The binder covers a mostly helical surface of a DUF507 domain-containing protein from Candidatus Schekmanbacteria. Leucines and isoleucines line the middle of this surface, with charged side chains and loops around them.

The target: MKTQKQMVDFLAKTIVTELVKRRKVILKTEESKLIENIADILLKDLHLEEEINSQVREILKEHSQKLNNANVDYNRMFNLIKKKIMEEKGLEV

The starting design, a three-helix minibinder of 64 residues: SLKALRENPARMERVAKRMADAVFEAIELGDPDKLSEEEKEAIKEPIFKEILEILKEELDEMLA

A model of the two together, with the target as the first chain:
Amino acid sequence: MKTQKQMVDFLAKTIVTELVKRRKVILKTEESKLIENIADILLKDLHLEEEINSQVREILKEHSQKLNNANVDYNRMFNLIKKKIMEEKGLEV
Amino acid sequence: SLKALRENPARMERVAKRMADAVFEAIELGDPDKLSEEEKEAIKEPIFKEILEILKEELDEMLA
């Protein structure tokens, strides 16, 4: 059984090892340190997505009565609000 | 989730680009202070594309 952290660490290691092999680059830093940095980039992306999802859920919870009265599709509204927040943070267009 | 990442091409490219920046800073380049921004991007471009390909391949296997 693999956790998200274990999967991210595997991806980071694979990216660096395959990149060094395929591009024959020479690293001036420890390979393990680059692997750690690559893993952190990926983890930060995953954590930011969950943080945004939580914000959208709170917004929709605060307006749940109004949305039910207007017969609005929850999933459609979720995606619209998420897109707006991601645009405000400079994450997607 | 990793699945959500794999299914979003723009997000994949953004993550791969940040990774390419990190790799660029880790590579032995001799005298990097003499590189223009255009020259730095030219070095990063093939790194970015390779990282993006590796990421796609590995995510496809992990998520299969």

All structures here are computed, and each change in binding is a model's judgment of the interface, not a measurement. Every substitution is made in the binder and compared with the parent sequence, the best design up to that point.

Is the Leu2Asn + Glu58Asp + Leu59Val design worse at binding than the parent sequence? Yes, it is predicted to be worse. Binder Leu2 gives up target Met7, Leu11 and Leu46, while the shorter side chains at 58 and 59 retreat from target Leu11. Uncovering this greasy patch probably hurts, though no single substitution can be blamed.

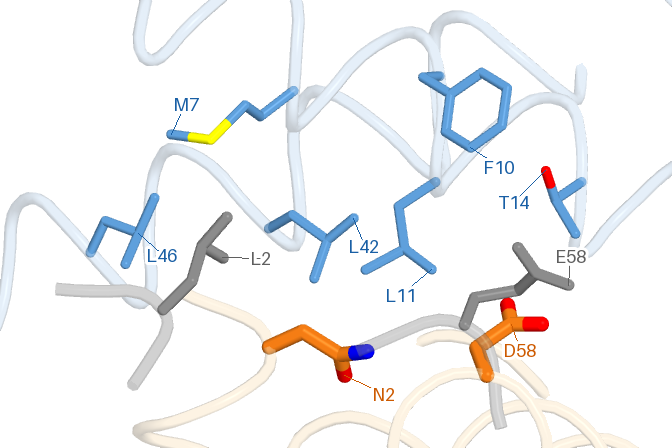
Leu2Asn and Glu58Asp near target Met7, Leu11, Thr14 and Leu46, with old side chains gray, new ones orange and target residues blue. Here and below, any dashes link polar atoms that lie close in one sampled model; a bond that most other predictions lack is treated as absent in the text.

Does Arg11Trp give better affinity? Yes, predicted affinity improves. In the binder's second helix, arginine forms salt bridges with target Asp45 and Glu49. Tryptophan still touches both, hydrogen-bonds to Asp45, and also reaches target Leu46, Met86 and Leu91. Burying its broad ring among nonpolar side chains seems to outweigh the lost charge pairs. This design becomes the parent sequence.

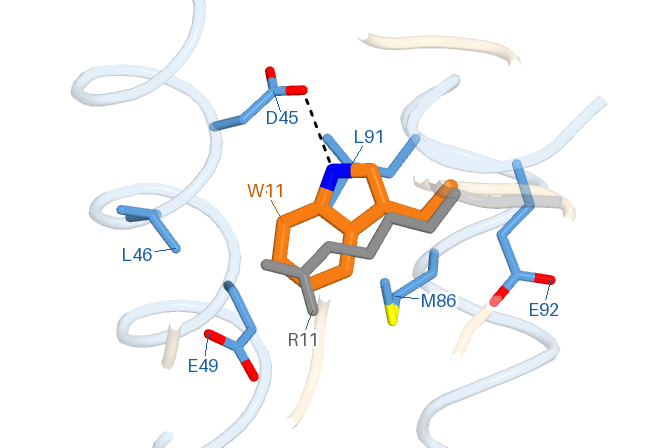
Arg11Trp with target Asp45, Leu46, Glu49, Met86 and Leu91.

Could Ala26Gly cost the binder some grip? No, the modelled grip stays about the same. At the end of the second helix, glycine loses contact with target Leu34 but keeps the backbone hydrogen bond to target Lys28. The methyl group appears dispensable, but with nothing gained, the parent sequence stays.

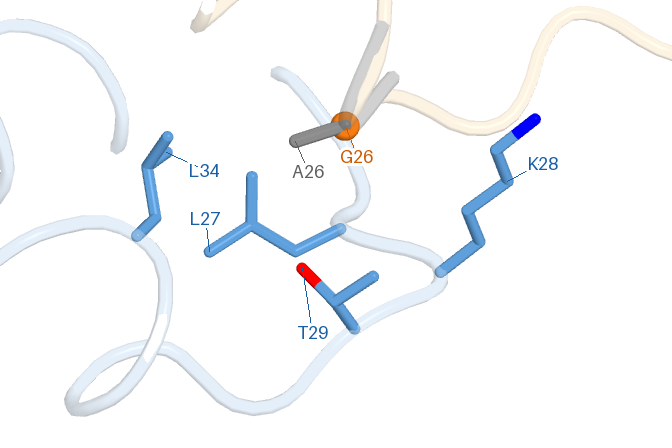
Ala26Gly beside target Lys28 and Leu34.

Is Leu5Met worth synthesizing for tighter binding? No, it is expected to bind worse. Methionine, in the first helix, rests against target Leu42, which leucine only grazes. However, binder Ser1 and Asn8 lose their hydrogen bonds to target Glu49 and Glu92, so the closer contact may unsettle its surroundings.

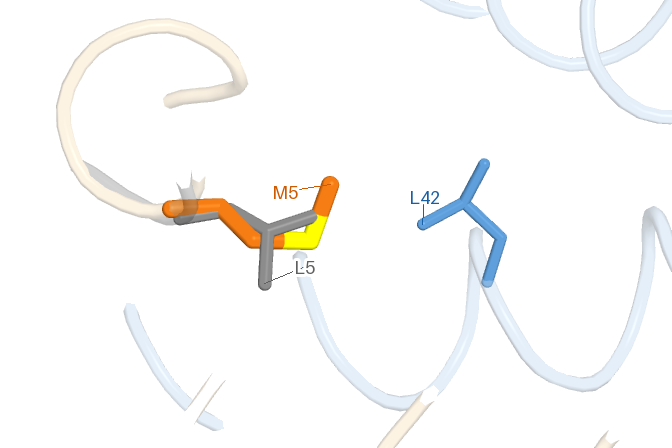
Leu5Met next to target Leu42.

Any binding penalty from Ala10Gln + Arg14Ile + Glu58Gln? Yes, the model predicts one. Binder Arg14 pairs with target Asp45 and hydrogen-bonds to the backbone of target Gly90, and isoleucine can do neither. Position 10 also leaves target Glu92, while Gln58 keeps the glutamate's contacts. The missing arginine is a plausible cause, but it is not tested alone.

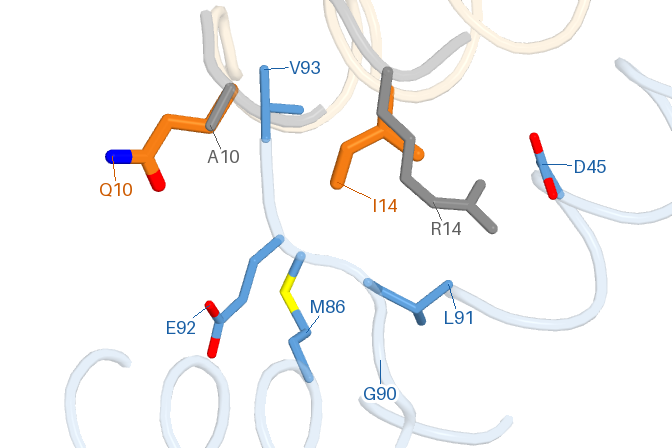
Arg14Ile and Ala10Gln near target Asp45, Gly90, Leu91, Glu92 and Val93.

Is Met19Ile worse at binding than the parent sequence? Yes, the prediction is worse. From the second helix, methionine spans target Ile15, Ile38, Ile41 and Leu42, whereas isoleucine reaches only Ile15 and Ile38. Both side chains are hydrophobic, so methionine's length and flexibility probably make the difference.

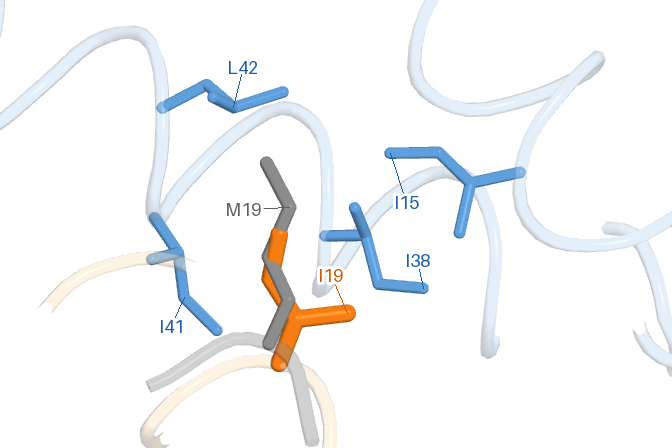
Met19Ile among target Ile15, Ile38, Ile41 and Leu42.

Does Glu50Leu improve affinity? No, computed affinity is about equal, and the parent sequence is kept. In the third helix, leucine lies against target Leu19, Arg22 and Arg23, as glutamate does, but cannot form the salt bridge to Arg22. That charge pair seems to add little, perhaps because water competes for it.

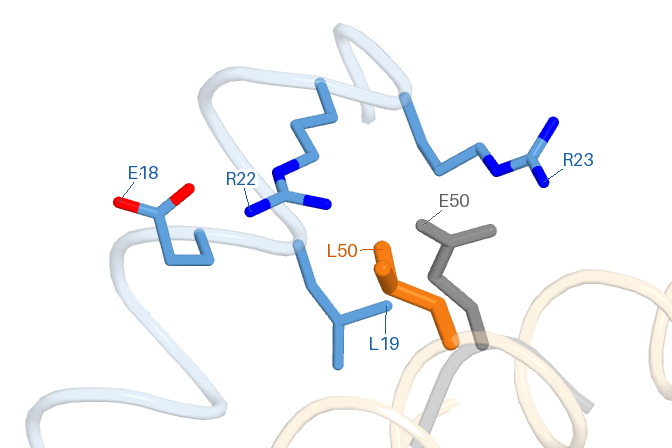
Glu50Leu with target Leu19, Arg22 and Arg23.

Could Lys3Arg + Trp11Ala + Arg18Asn loosen the binder's hold? Yes, it loosens in the model. Alanine retains none of the tryptophan's contacts, and Asn18 loses the salt bridge to target Asp45 and most of the contact with target Ile41. Position 3 has no lasting contact either way, so the two shortened side chains are the likelier culprits.

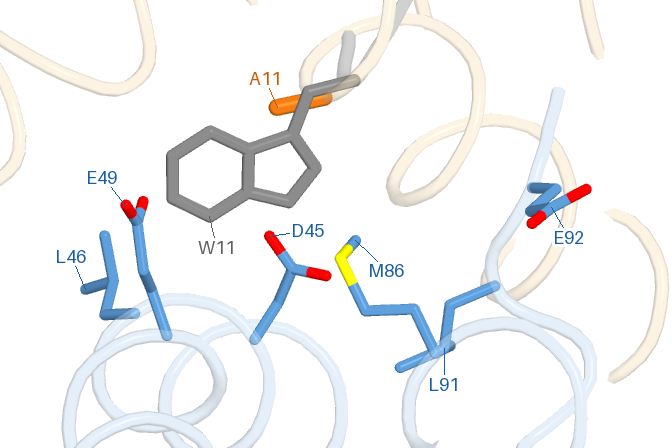
Trp11Ala facing target Asp45, Leu46, Glu49, Met86 and Leu91.

Is Arg18His + Leu55Glu + Met62Asn worth making for tighter binding? No, it is predicted to bind far worse. Binder Met62, late in the third helix, covers target Met7, Phe10 and Leu11, while asparagine only brushes Phe10. Glu55 puts a charge near hydrophobic target Ile15, and His18 loses the bridge to target Asp45. Any of these could contribute.

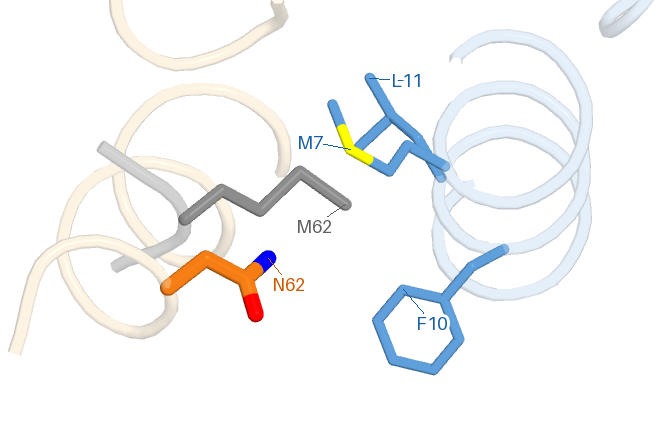
Met62Asn beside target Met7, Phe10 and Leu11.

Any penalty from Ser1Lys? Yes, a large predicted one. The binder's first residue loses its backbone hydrogen bond to target Glu49 and touches target Glu50 instead. Binder Asn8 and Ala10 also part from target Glu92. Lysine looks well suited to these acidic neighbors, and the contacts do not fully explain so large a drop.

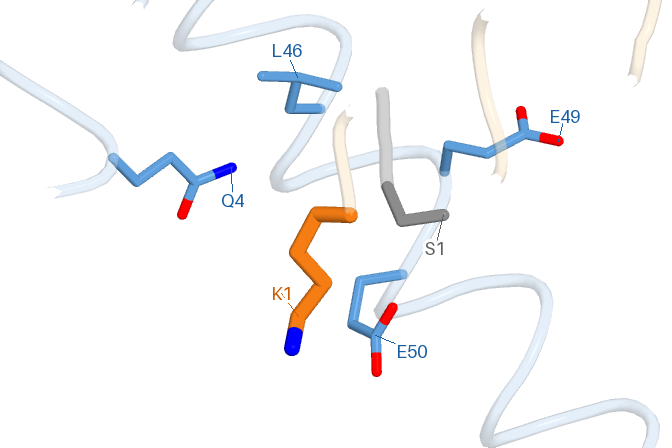
Ser1Lys near target Glu49 and Glu50.

Is the Met19Ile + Glu28Asp + Pro46Lys design a weaker binder than the parent sequence? Yes, according to the model. Isoleucine again misses target Ile41, and binder Lys46 brings a positive charge close to target Arg23, which may repel it. Asp28 preserves the binder loop's contacts with target Ile26. Since Met19Ile fares worse alone, the other substitutions need not be at fault.

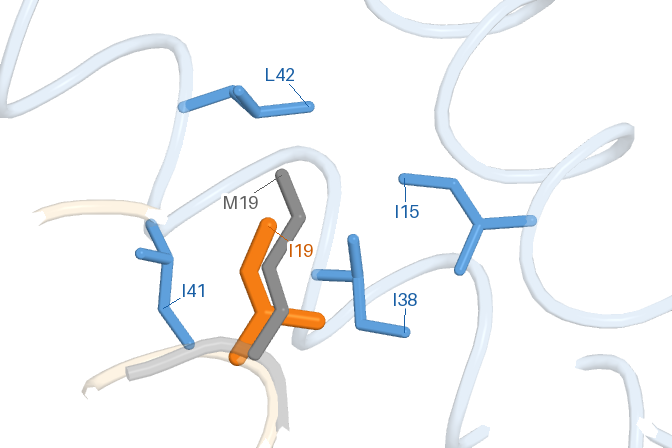
Met19Ile with target Ile15, Ile38, Ile41 and Leu42.

Does Glu13Arg + Ile27Ala + Glu50Ala give better affinity? Yes, predicted affinity rises. Ala50 leaves target Leu19, Arg22 and Arg23 for target Lys24. Ala27 only skims the adjoining target loop, where binder Val23 takes over the contact with Val25, and position 13 has no steady partner before or after. Smaller side chains may let the binder settle against this loop, but none can be credited separately. All three carry forward as the parent sequence.

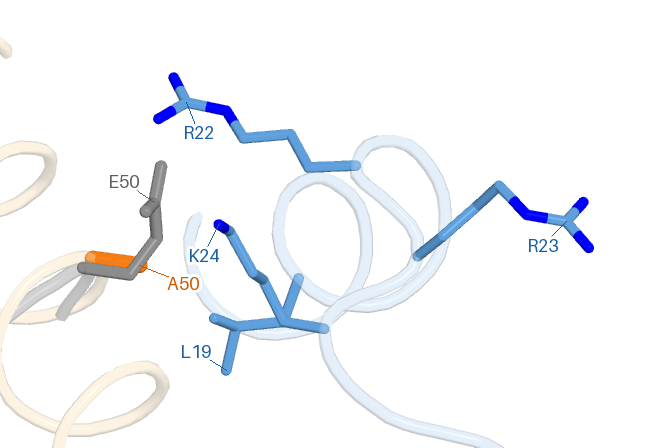
Glu50Ala near target Leu19, Arg22, Arg23 and Lys24.

Could Arg18Lys + Ile47Pro + Glu57Leu cost some grip? Yes, the computed grip weakens. Lys18 keeps the contacts with target Ile41 and Asp45, Pro47 meets target Leu19, and Leu57 loses a faint contact with target Arg22. These changes explain little, though a proline could distort the binder's third helix.

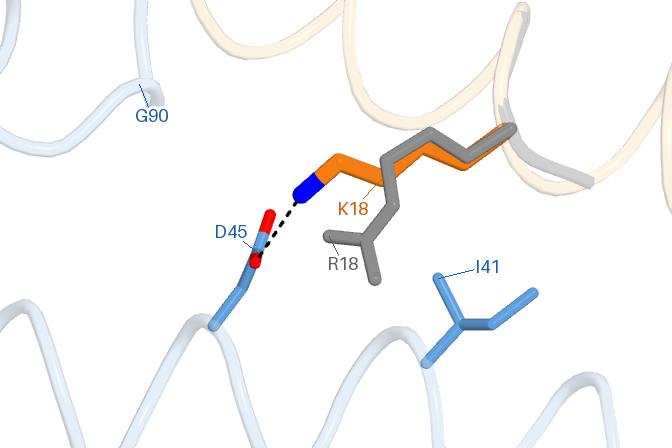
Arg18Lys with target Ile41 and Asp45.

Is Leu55Phe worth synthesizing for a tighter complex? No, it is expected to bind less well. Leucine, in the third helix, touches target Ile15, and phenylalanine adds target Leu11 and Leu42. Yet binder Met19 loses target Ile41, and binder Glu58 loses target Leu11, suggesting that the ring crowds its neighbors.

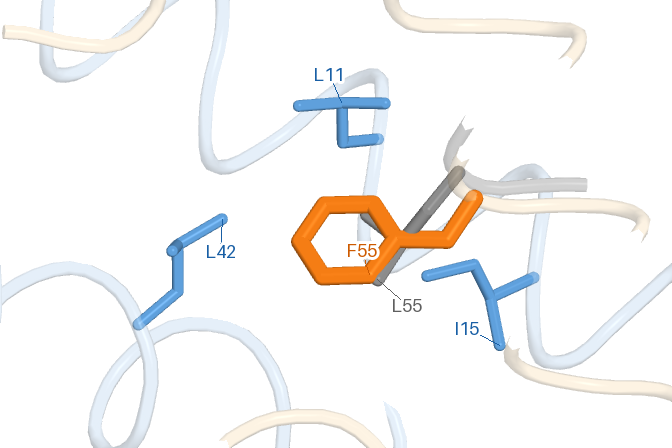
Leu55Phe among target Leu11, Ile15 and Leu42.

Any binding penalty from Trp11Asn? Yes, and the model makes it a large one. Asparagine just reaches target Glu49, losing the hydrogen bond to target Asp45 and the contacts with target Leu46, Met86 and Leu91. A short polar side chain apparently cannot fill this site.

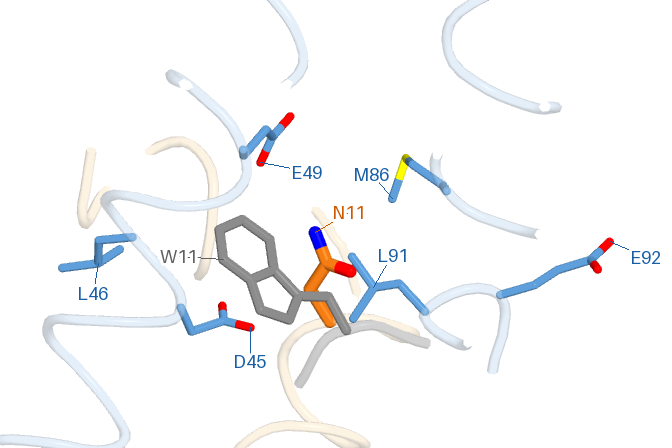
Trp11Asn facing target Asp45, Leu46, Glu49, Met86 and Leu91.

Is Trp11Arg worse at binding than the parent sequence? Yes, it is predicted to be worse. Restoring the original arginine recovers the salt bridges to target Asp45 and Glu49 but abandons target Leu46, Met86 and Leu91. The drop is smaller than with asparagine, which suggests that charge pairing partly compensates for the missing ring.

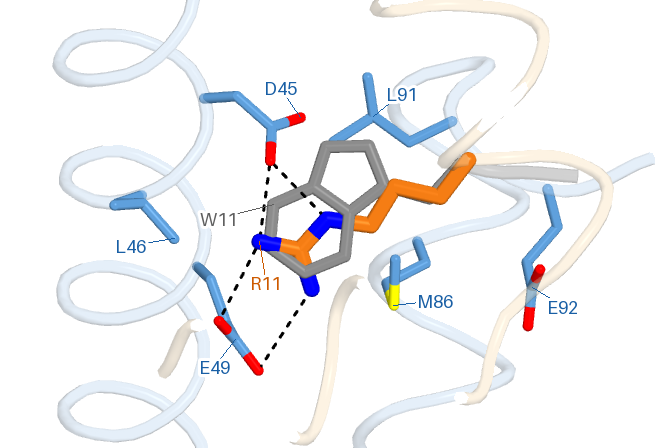
Trp11Arg with target Asp45, Leu46, Glu49, Met86 and Leu91.

Does Ala4Gln + Ala26Glu + Glu57Trp improve affinity? No, modelled affinity is poorer. Gln4 meets target Glu49, Glu26 trades target Leu34 for a hydrogen bond to target Thr29, and Trp57 finds no stable partner. Glycine at 26 loses Leu34 without harm, so disturbance elsewhere may matter more: binder Trp11 slips off target Leu46, and binder Ser1 and Asn8 lose their hydrogen bonds.

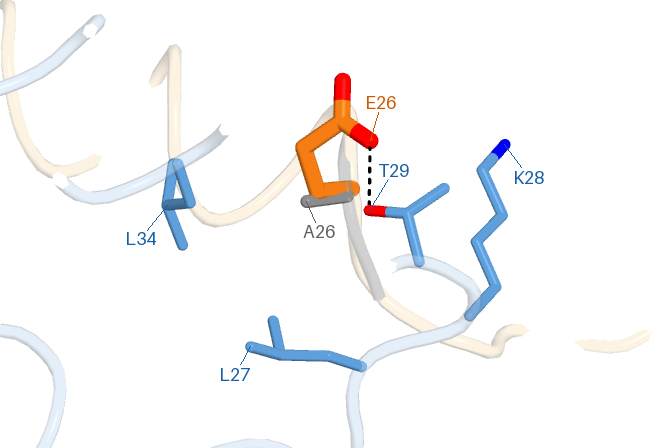
Ala26Glu beside target Lys28, Thr29 and Leu34.

Could Asn8Val cost the binder some of its hold? Yes, the predicted hold loosens. In the loop after the first helix, asparagine hydrogen-bonds to target Glu92, which valine's side chain cannot do. Binder Leu2 also comes away from target Met7 and Leu11, so Asn8 may help position the first helix.

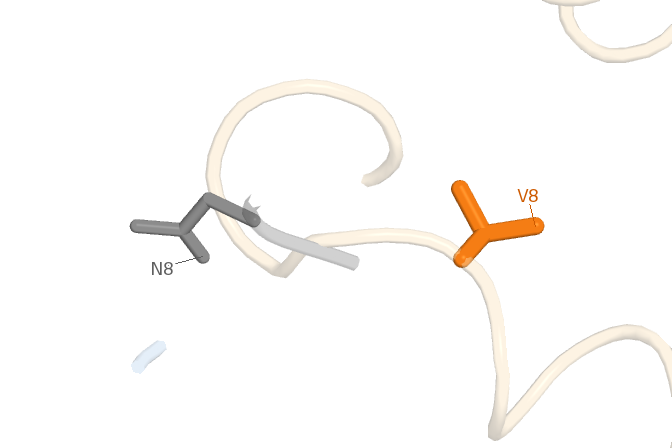
Asn8Val, with the old binder laid onto the new pose and no target residue close enough to draw.

The best design overall carries Arg11Trp + Glu13Arg + Ile27Ala + Glu50Ala. It is predicted to bind far better than the starting design, and its interface is modelled with confidence.

Its sequence: SLKALRENPAWMRRVAKRMADAVFEAAELGDPDKLSEEEKEAIKEPIFKAILEILKEELDEMLA

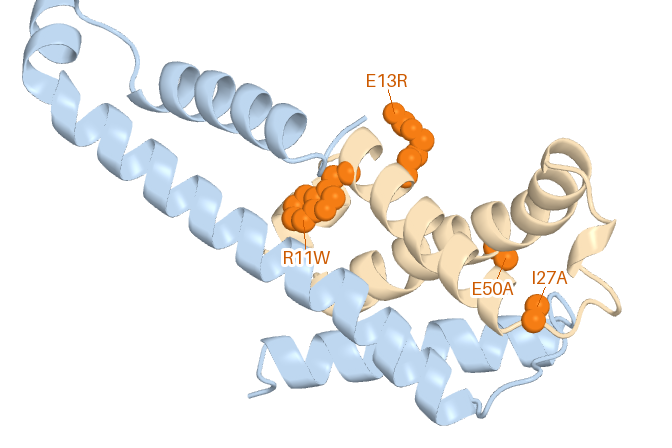
The whole final complex, with the target pale blue, the binder pale orange and side chains that differ from the start as orange spheres.

For this target, the predictions most clearly favor tryptophan at binder position 11, where it covers target Leu46, Met86 and Leu91 and hydrogen-bonds to Asp45. They also favor a long, flexible methionine at 19 and leucine rather than phenylalanine at 55. Combined substitutions give less direct support for keeping binder Leu2, Leu59 and Met62 over the patch around target Leu11, and binder Arg14 and Arg18 beside target Asp45.

At the edges, the models prefer the binder's existing Ser1, Leu5 and Asn8. Binder positions 26 and 28 meet the target loop largely through backbone hydrogen bonds, and alanines suit 27 and 50, at least together with Arg13. The changes to avoid are shrinking the buried hydrophobic side chains or making them polar, and adding bulk that gains contacts at its neighbors' expense.